Engineer: A phenylalanine on a helix is the only aromatic residue at this site on the Novel toxin 16 domain-containing protein from Bradyrhizobium sp. The binder is a nanobody, and both chains are numbered sequentially, without an antibody scheme.

Target: MVAVQQCSDAVKNFLQNNVNQICKPYPRRCRPGDSCQSMDDRIVQFSQCANARKTIDDVCFGGGDYGHQIAYTSARQDAAICVGLTPTAHRHDDS

Starting design: QVQLVESGGGLVQAGGSLRLSCAASGRTSSILLIGWFRQAPGKERDIVAAIIFRLDIAYYADSVKGRFTISRDNAKNTVYLQMNSLKPEDTAVYYCNAELRRGPDDPQSDSWGQGTQVTVSS

Predicted starting complex, target first:
Amino acid sequence: MVAVQQCSDAVKNFLQNNVNQICKPYPRRCRPGDSCQSMDDRIVQFSQCANARKTIDDVCFGGGDYGHQIAYTSARQDAAICVGLTPTAHRHDDS
Amino acid sequence: QVQLVESGGGLVQAGGSLRLSCAASGRTSSILLIGWFRQAPGKERDIVAAIIFRLDIAYYADSVKGRFTISRDNAKNTVYLQMNSLKPEDTAVYYCNAELRRGPDDPQSDSWGQGTQVTVSS
Repeated sequence: MVAVQQCSDAVKNFLQNNVNQICKPYPRRCRPGDSCQSMDDRIVQFSQCANARKTIDDVCFGGGDYGHQIAYTSARQDAAICVGLTPTAHRHDDS
Repeated sequence: QVQLVESGGGLVQAGGSLRLSCAASGRTSSILLIGWFRQAPGKERDIVAAIIFRLDIAYYADSVKGRFTISRDNAKNTVYLQMNSLKPEDTAVYYCNAELRRGPDDPQSDSWGQGTQVTVSS
């Protein structure tokens, strides 16, 4: 079943442009050996992309759009991979 | 129904600041998003900023990033647009409008208020 757009076209296009800006430069997945800084940067990028995807799905499609849901889940998983590879001992306490 | 009233516009020198207010009343629990839009003479109405009520996350058009900040005061059902480093090209009538939670059979509202004029002189 195809989700029905529930928001105005202006709002949908605005939120889609933000998805494209945030998610289009999609980082490669974290791997063992990546620096702690690069993994922290990717956690932020993946999380921001996941939030943008969930936002447009919630506001415009009632949480039911398959494409946005898959992309949301993928970005969440990619952030979690980085978190799992970044042991707490590698982080500085000087926030 | 939700009613939105804009205020805070005026005349300001380039480089100056203004804060616009969008006061919401009625069934405000149905609001998913409030957006600020602007329309200059002879141009289409463009959205410049939006705030997502459930997540309290803001998004901006590229033309205003770093200069404009959208925020809300939950206690007063009011959304603000802080506009800094204003340029003559920001001159427009500014409107707020909301996306509301509704069922698939509910009609979409397209009504706009009068807006608030912002004029930036060089």

Analyst: That is the target's Phe14, which meets the binder's Ile47, Ala50 and Tyr59. All structures and effects here come from computation, not experiment. Each replacement is compared with the template, the best design so far.

Engineer: Does D105N in the binder's CDR3 bring stronger binding than the starting design has?

Analyst: Yes, stronger binding is predicted. Neither Asp105 nor Asn105 holds a steady contact with the target, so although a negative charge is removed, the contacts leave the gain unexplained. Asn105 enters the template.

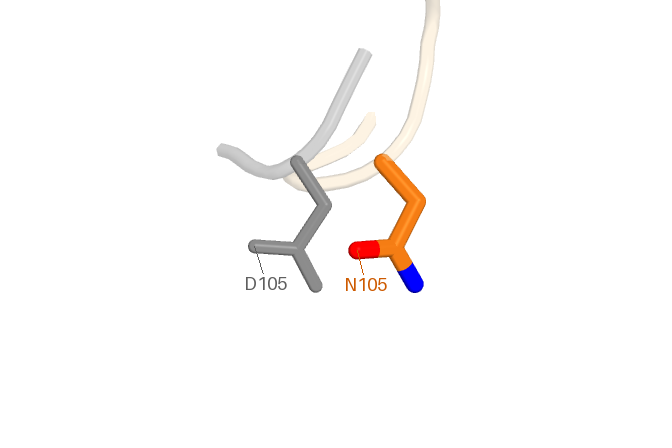
D105N, with the old side chain gray and the new one orange; target residues would be blue, but none is close enough to draw. Dashes in these pictures mark polar contacts in a single prediction; the discussion ignores those that don't recur across predictions.

Engineer: Does Y59T in CDR2 tend to improve or spoil binding?

Analyst: It tends to spoil predicted binding. Tyr59 lies against the target's Phe14, Leu15, Asn18, Ile22, Ala52 and Thr55, and hydrogen bonds to Thr55. Threonine keeps only Phe14 and Asn18, apparently too short to span this helical surface.

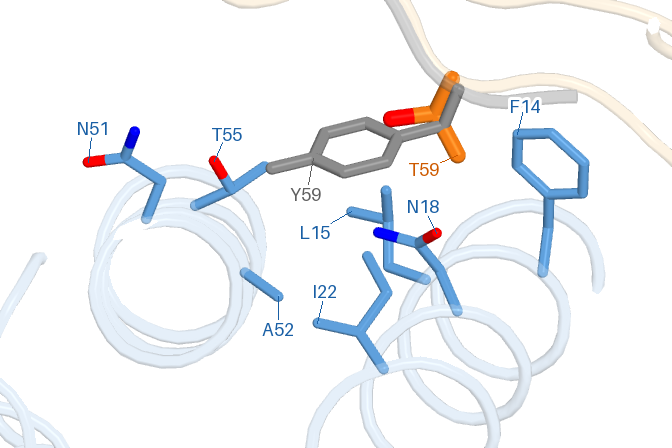
Y59T with target Phe14, Leu15, Asn18, Ile22 and Thr55.

Engineer: Suppose I introduce Y59F. What happens to binding?

Analyst: Predicted binding decreases sharply, and no reliable pose emerges. Phenylalanine keeps the ring but lacks the hydroxyl, which suggests that tyrosine's hydrogen bonding matters. That doesn't explain why the much smaller threonine fares less badly.

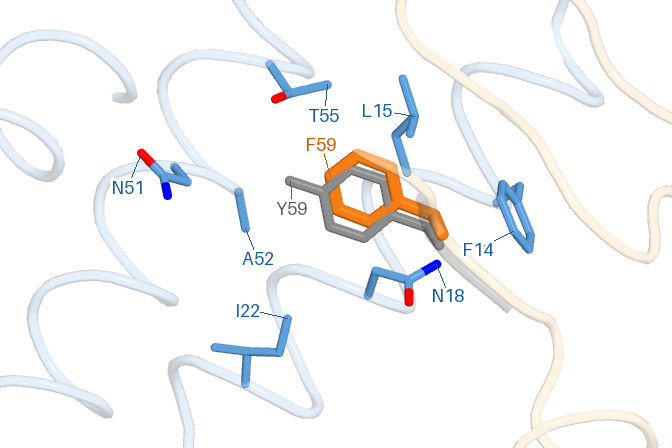
Y59F with target Phe14, Leu15, Asn18 and Thr55.

Engineer: Should I prioritize L33F in CDR1?

Analyst: No, predicted binding falls steeply. Leu33 rests against the target's Val11 and Leu15, a natural match of aliphatic side chains. With phenylalanine the binder cannot be placed confidently, perhaps because a rigid ring is too bulky there.

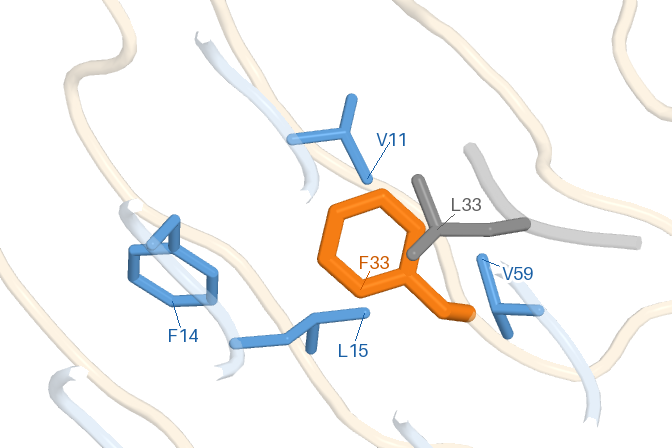
L33F with target Val11, Phe14, Leu15 and Val59.

Engineer: Does binding get worse or better with A50D in CDR2?

Analyst: Much worse, by the prediction. Ala50 puts its methyl group against the target's Phe14, while the aspartate design has no dependable pose. A larger, charged group would probably be crowded and poorly hydrated beside that ring.

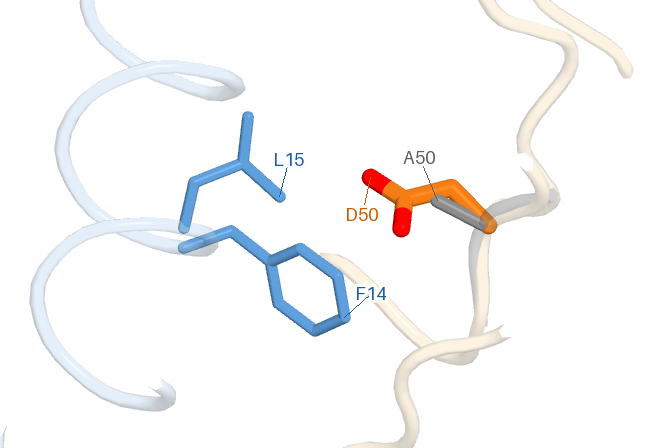
A50D laid onto the earlier pose, with target Phe14 and Leu15.

Engineer: Does R102A in CDR3 bind more strongly than the template?

Analyst: No, computed binding weakens greatly. Arg102 hydrogen bonds to the backbone of the target's Gln6, in a loop, whereas alanine makes no lasting contact. The binder's Glu99 picks up target Val59, but that seems not to compensate for losing the long, charged donor.

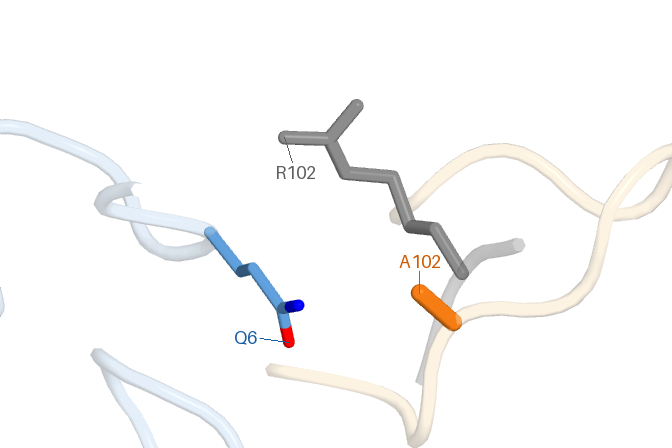
R102A with target Gln6.

Engineer: Does L33R tend to help or harm binding?

Analyst: It is predicted to harm it badly, leaving no trustworthy pose. Leucine's partners on the target, Val11 and Leu15, offer nothing to balance a charge, so arginine is probably both too long and too polar.

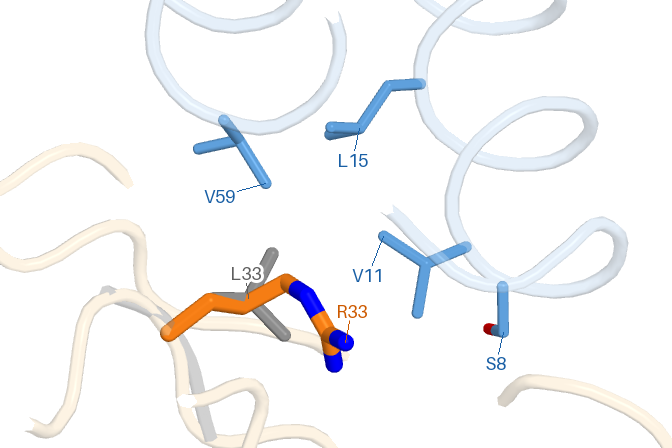
L33R laid onto the earlier pose, with target Ser8, Val11, Leu15 and Val59.

Engineer: What happens if I introduce L55R in CDR2?

Analyst: Predicted binding increases. The binder's Leu55 only grazes the target's Thr55, while arginine hydrogen bonds to it and lies along target Lys54. Reach and hydrogen-bond donors seem to suit this polar patch, despite the lysine's like charge. The binder's Glu99 also gains contact with target Val59. Arg55 joins Asn105 in the template.

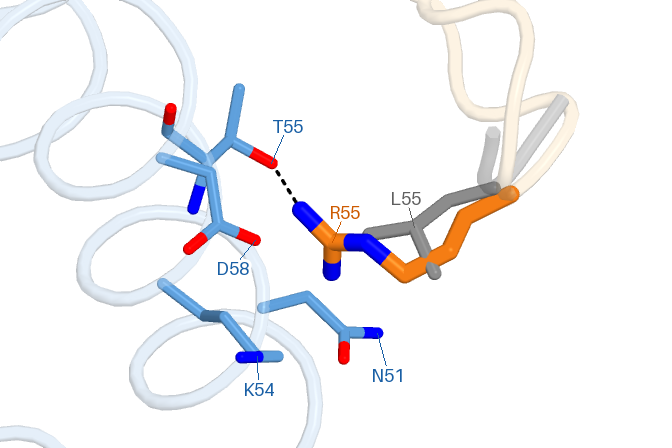
L55R with target Asn51, Lys54, Thr55 and Asp58.

Engineer: Is L32I in CDR1 worth prioritizing?

Analyst: No, modelled binding falls. Both isomers touch the target's Val59, but other binder residues lose partners: Leu33 leaves Leu15, Glu99 leaves Val59, and Lys65 loses its hydrogen bond to Gln21, although Asp62 now touches Gln21. Branching nearer the backbone may shift how the binder sits.

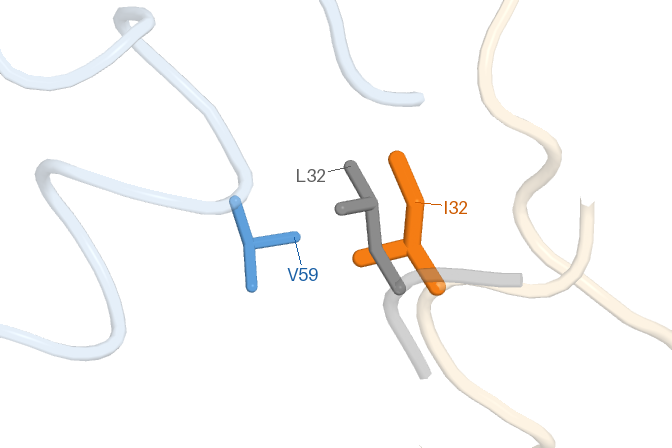
L32I with target Val59.

Engineer: Is binding worse or better with Y59D?

Analyst: Far worse, the prediction says. In this template Tyr59 hydrogen bonds to the target's Thr55 and the backbone of Asn51 and Ala52. Aspartate retains contact with Phe14 and Asn18 and hydrogen bonds to Asn18, but gives up the rest, including Leu15. A short, charged group seems a poor substitute on this partly nonpolar surface.

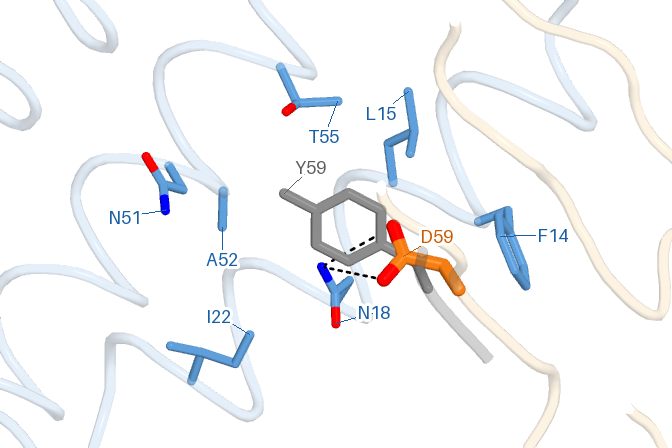
Y59D with target Phe14, Asn18, Asn51, Ala52 and Thr55.

Engineer: Does I52G in CDR2 strengthen binding?

Analyst: No, predicted binding roughly matches the template. Glycine gives up isoleucine's contact with the target's Thr55. The binder's Ala50 also leaves Phe14, Tyr59 loses its hydrogen bonds to Asn51 and Thr55, and Arg55 nears the like charge of Lys54. In exchange, binder Leu32 reaches Asp58 and the backbone of binder Asp56 bonds to Asn51. These shifts may cancel, and the template keeps Ile52.

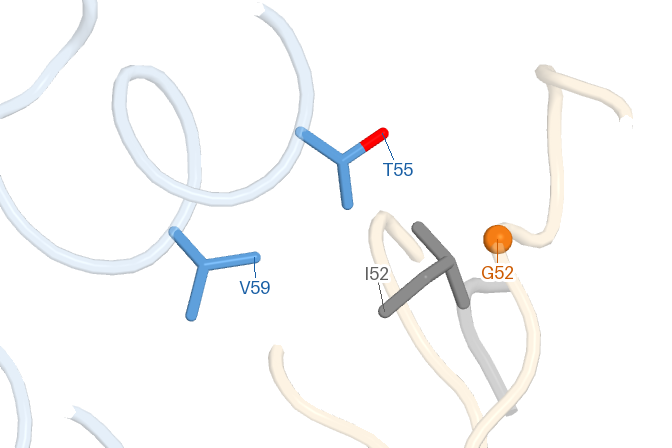
I52G with target Thr55 and Val59.

Engineer: Does Y59A tend to improve binding or spoil it?

Analyst: It spoils computed binding severely. Alanine still touches the target's Phe14 and Asn18, but loses Leu15, Ala52, Thr55 and all of tyrosine's hydrogen bonds. A new contact between binder Asp62 and target Gln21 apparently does little to offset that.

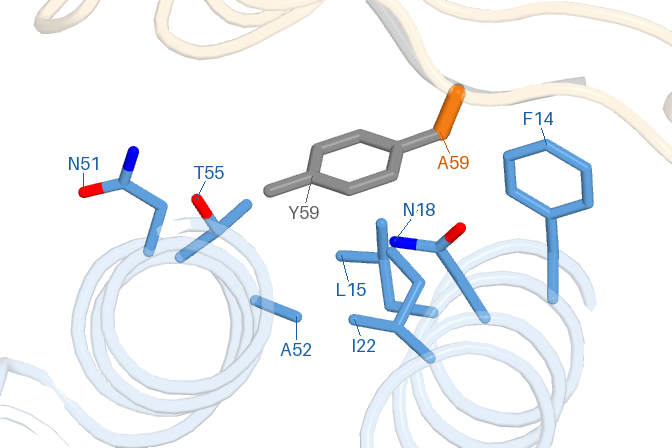
Y59A with target Phe14, Leu15, Asn18, Ala52 and Thr55.

Engineer: Say I introduce E99A in CDR3. What happens?

Analyst: Predicted binding drops steeply, with no credible pose. Glu99 lies against the target's Cys7, Val11 and Val59 and hydrogen bonds to Ser8, including its backbone. Alanine removes both bulk and hydrogen bonding, so this design cannot say which matters more.

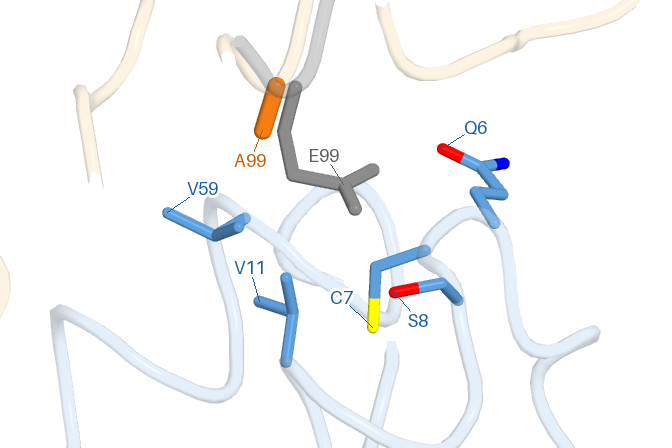
E99A with target Cys7, Ser8, Val11 and Val59.

Engineer: Should I give Y59G priority?

Analyst: No, predicted binding falls a long way, and the pose becomes uncertain. Glycine has no side chain to cover the target's Phe14 and Leu15 or reach Thr55, and its flexibility may also loosen the binder's strand.

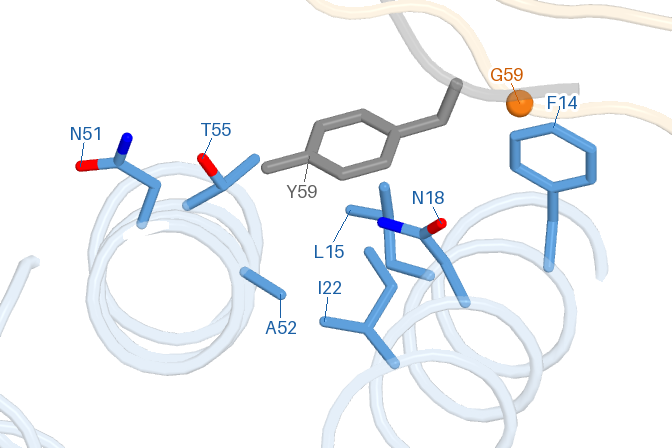
Y59G with target Phe14, Leu15, Asn18 and Thr55.

Engineer: Does binding get worse or better with L33W?

Analyst: Much worse, as modelled. Leu33 touches the target's Leu15 in this template, and tryptophan yields no convincing pose. Taken with phenylalanine and arginine, this suggests little room for anything larger than leucine.

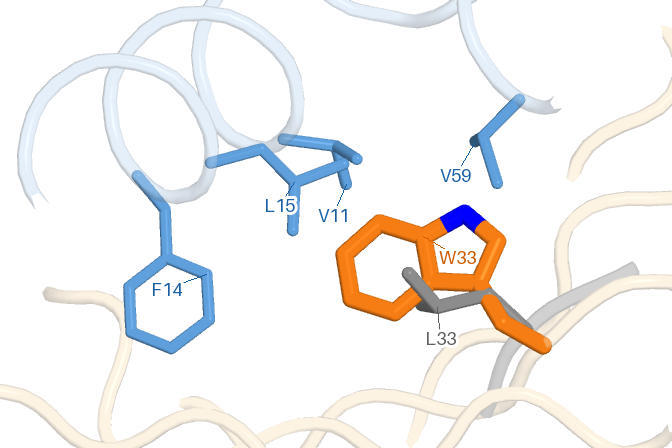
L33W laid onto the earlier pose, with target Val11, Phe14, Leu15 and Val59.

Engineer: Does I52D bring stronger binding than the template?

Analyst: Yes, stronger binding is expected. Aspartate keeps isoleucine's contact with the target's Thr55 and adds a hydrogen bond to it. The binder's Arg55 gains a salt bridge with target Asp58, though it nears the positive Lys54, and the backbone of binder Tyr60 bonds to target Asn18. Since glycine costs little here, isoleucine's bulk seems dispensable and a polar partner more useful. Asp52 goes into the template.

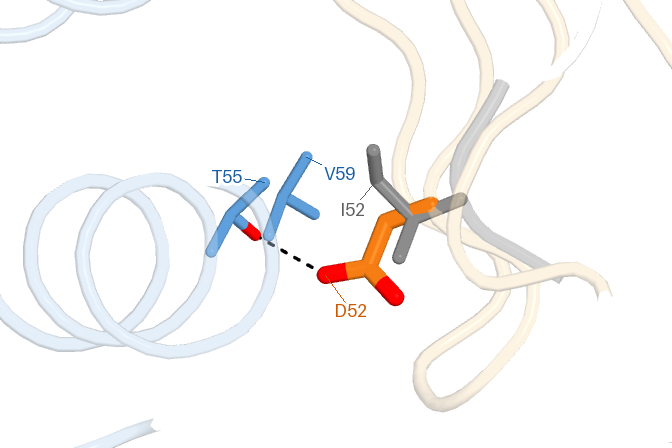
I52D with target Thr55 and Val59.

Engineer: Does L32W tend to help binding or hurt it?

Analyst: It hurts predicted binding greatly. Leu32 sits against the target's Val59, while tryptophan leaves the binder without a well-defined pose. With isoleucine also worse, this position appears sensitive to shape as well as size.

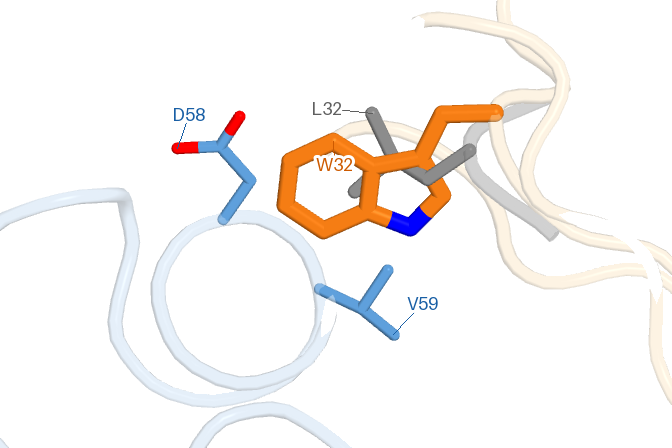
L32W laid onto the earlier pose, with target Asp58 and Val59.

Engineer: What if I introduce E99V?

Analyst: Predicted binding stays about level. Valine keeps the target's Val11 and Val59 but loses Cys7 and the hydrogen bonds to Ser8, and binder Leu33 slips off Leu15. Given alanine's large loss, covering those valines seems to matter more than carrying a charge. The template retains Glu99.

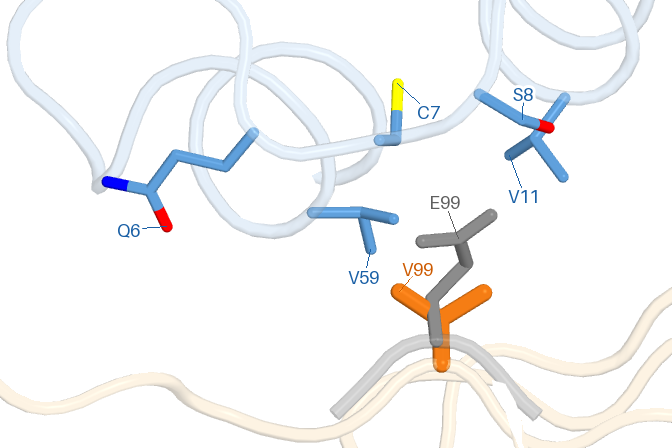
E99V with target Cys7, Ser8, Val11 and Val59.

Engineer: Should I prioritize D110E in CDR3?

Analyst: There is no particular reason to, as computed binding is essentially unchanged. Asp110 has no stable target contact, and the longer glutamate merely brushes Ser8, probably too peripheral to count. Binder Phe37 gains target Ala10, while binder Leu33 loses Leu15. Asp110 stays.

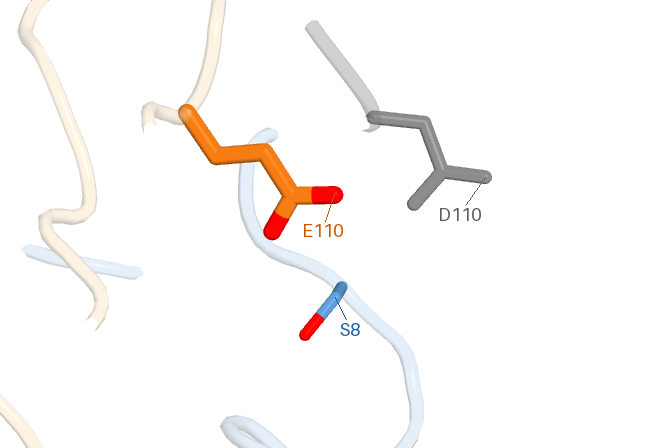
D110E with target Ser8, the old binder laid onto the new pose.

Engineer: Which design comes out best overall?

Analyst: The one carrying D105N, L55R and I52D, whose interface is confidently modelled and whose predicted binding is far better than at the start.

Final design: QVQLVESGGGLVQAGGSLRLSCAASGRTSSILLIGWFRQAPGKERDIVAAIDFRRDIAYYADSVKGRFTISRDNAKNTVYLQMNSLKPEDTAVYYCNAELRRGPNDPQSDSWGQGTQVTVSS

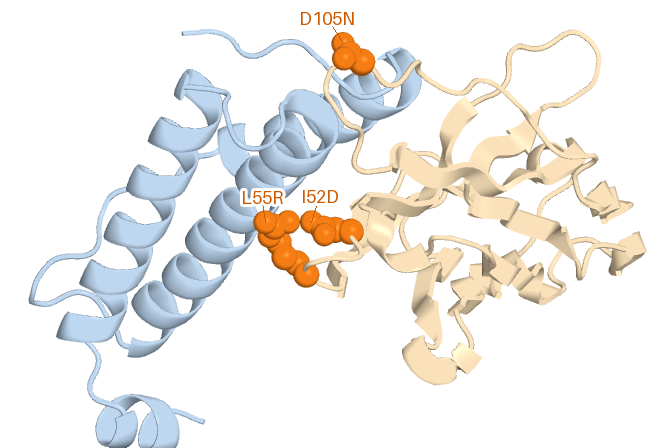
The whole final complex, with the target pale blue, the binder pale orange and the side chains that differ from the start as orange spheres.

Engineer: What does this target want from a binder?

Analyst: The predictions favor a closely fitted nonpolar center with polar partners around it. Binder Tyr59 carries the broadest contact, reaching from the target's Phe14 to Thr55, and every replacement tried there does worse. They favor small, uncharged Ala50 against Phe14, and leucines at binder positions 32 and 33 against Val59 and Leu15. Position 99 needs enough side chain to cover target Val11 and Val59, either glutamate or valine.

Around target Lys54, Thr55 and Asp58, they favor the binder's Asp52 and Arg55 over aliphatic residues, alongside Arg54's salt bridge to Asp58. They also favor Asn105 and keeping Arg102, although neither has a steady target contact in the final model. They disfavor large rings at binder positions 32 and 33, arginine at 33, aspartate at 50 or 59, and trimming 59, 99 or 102 to alanine.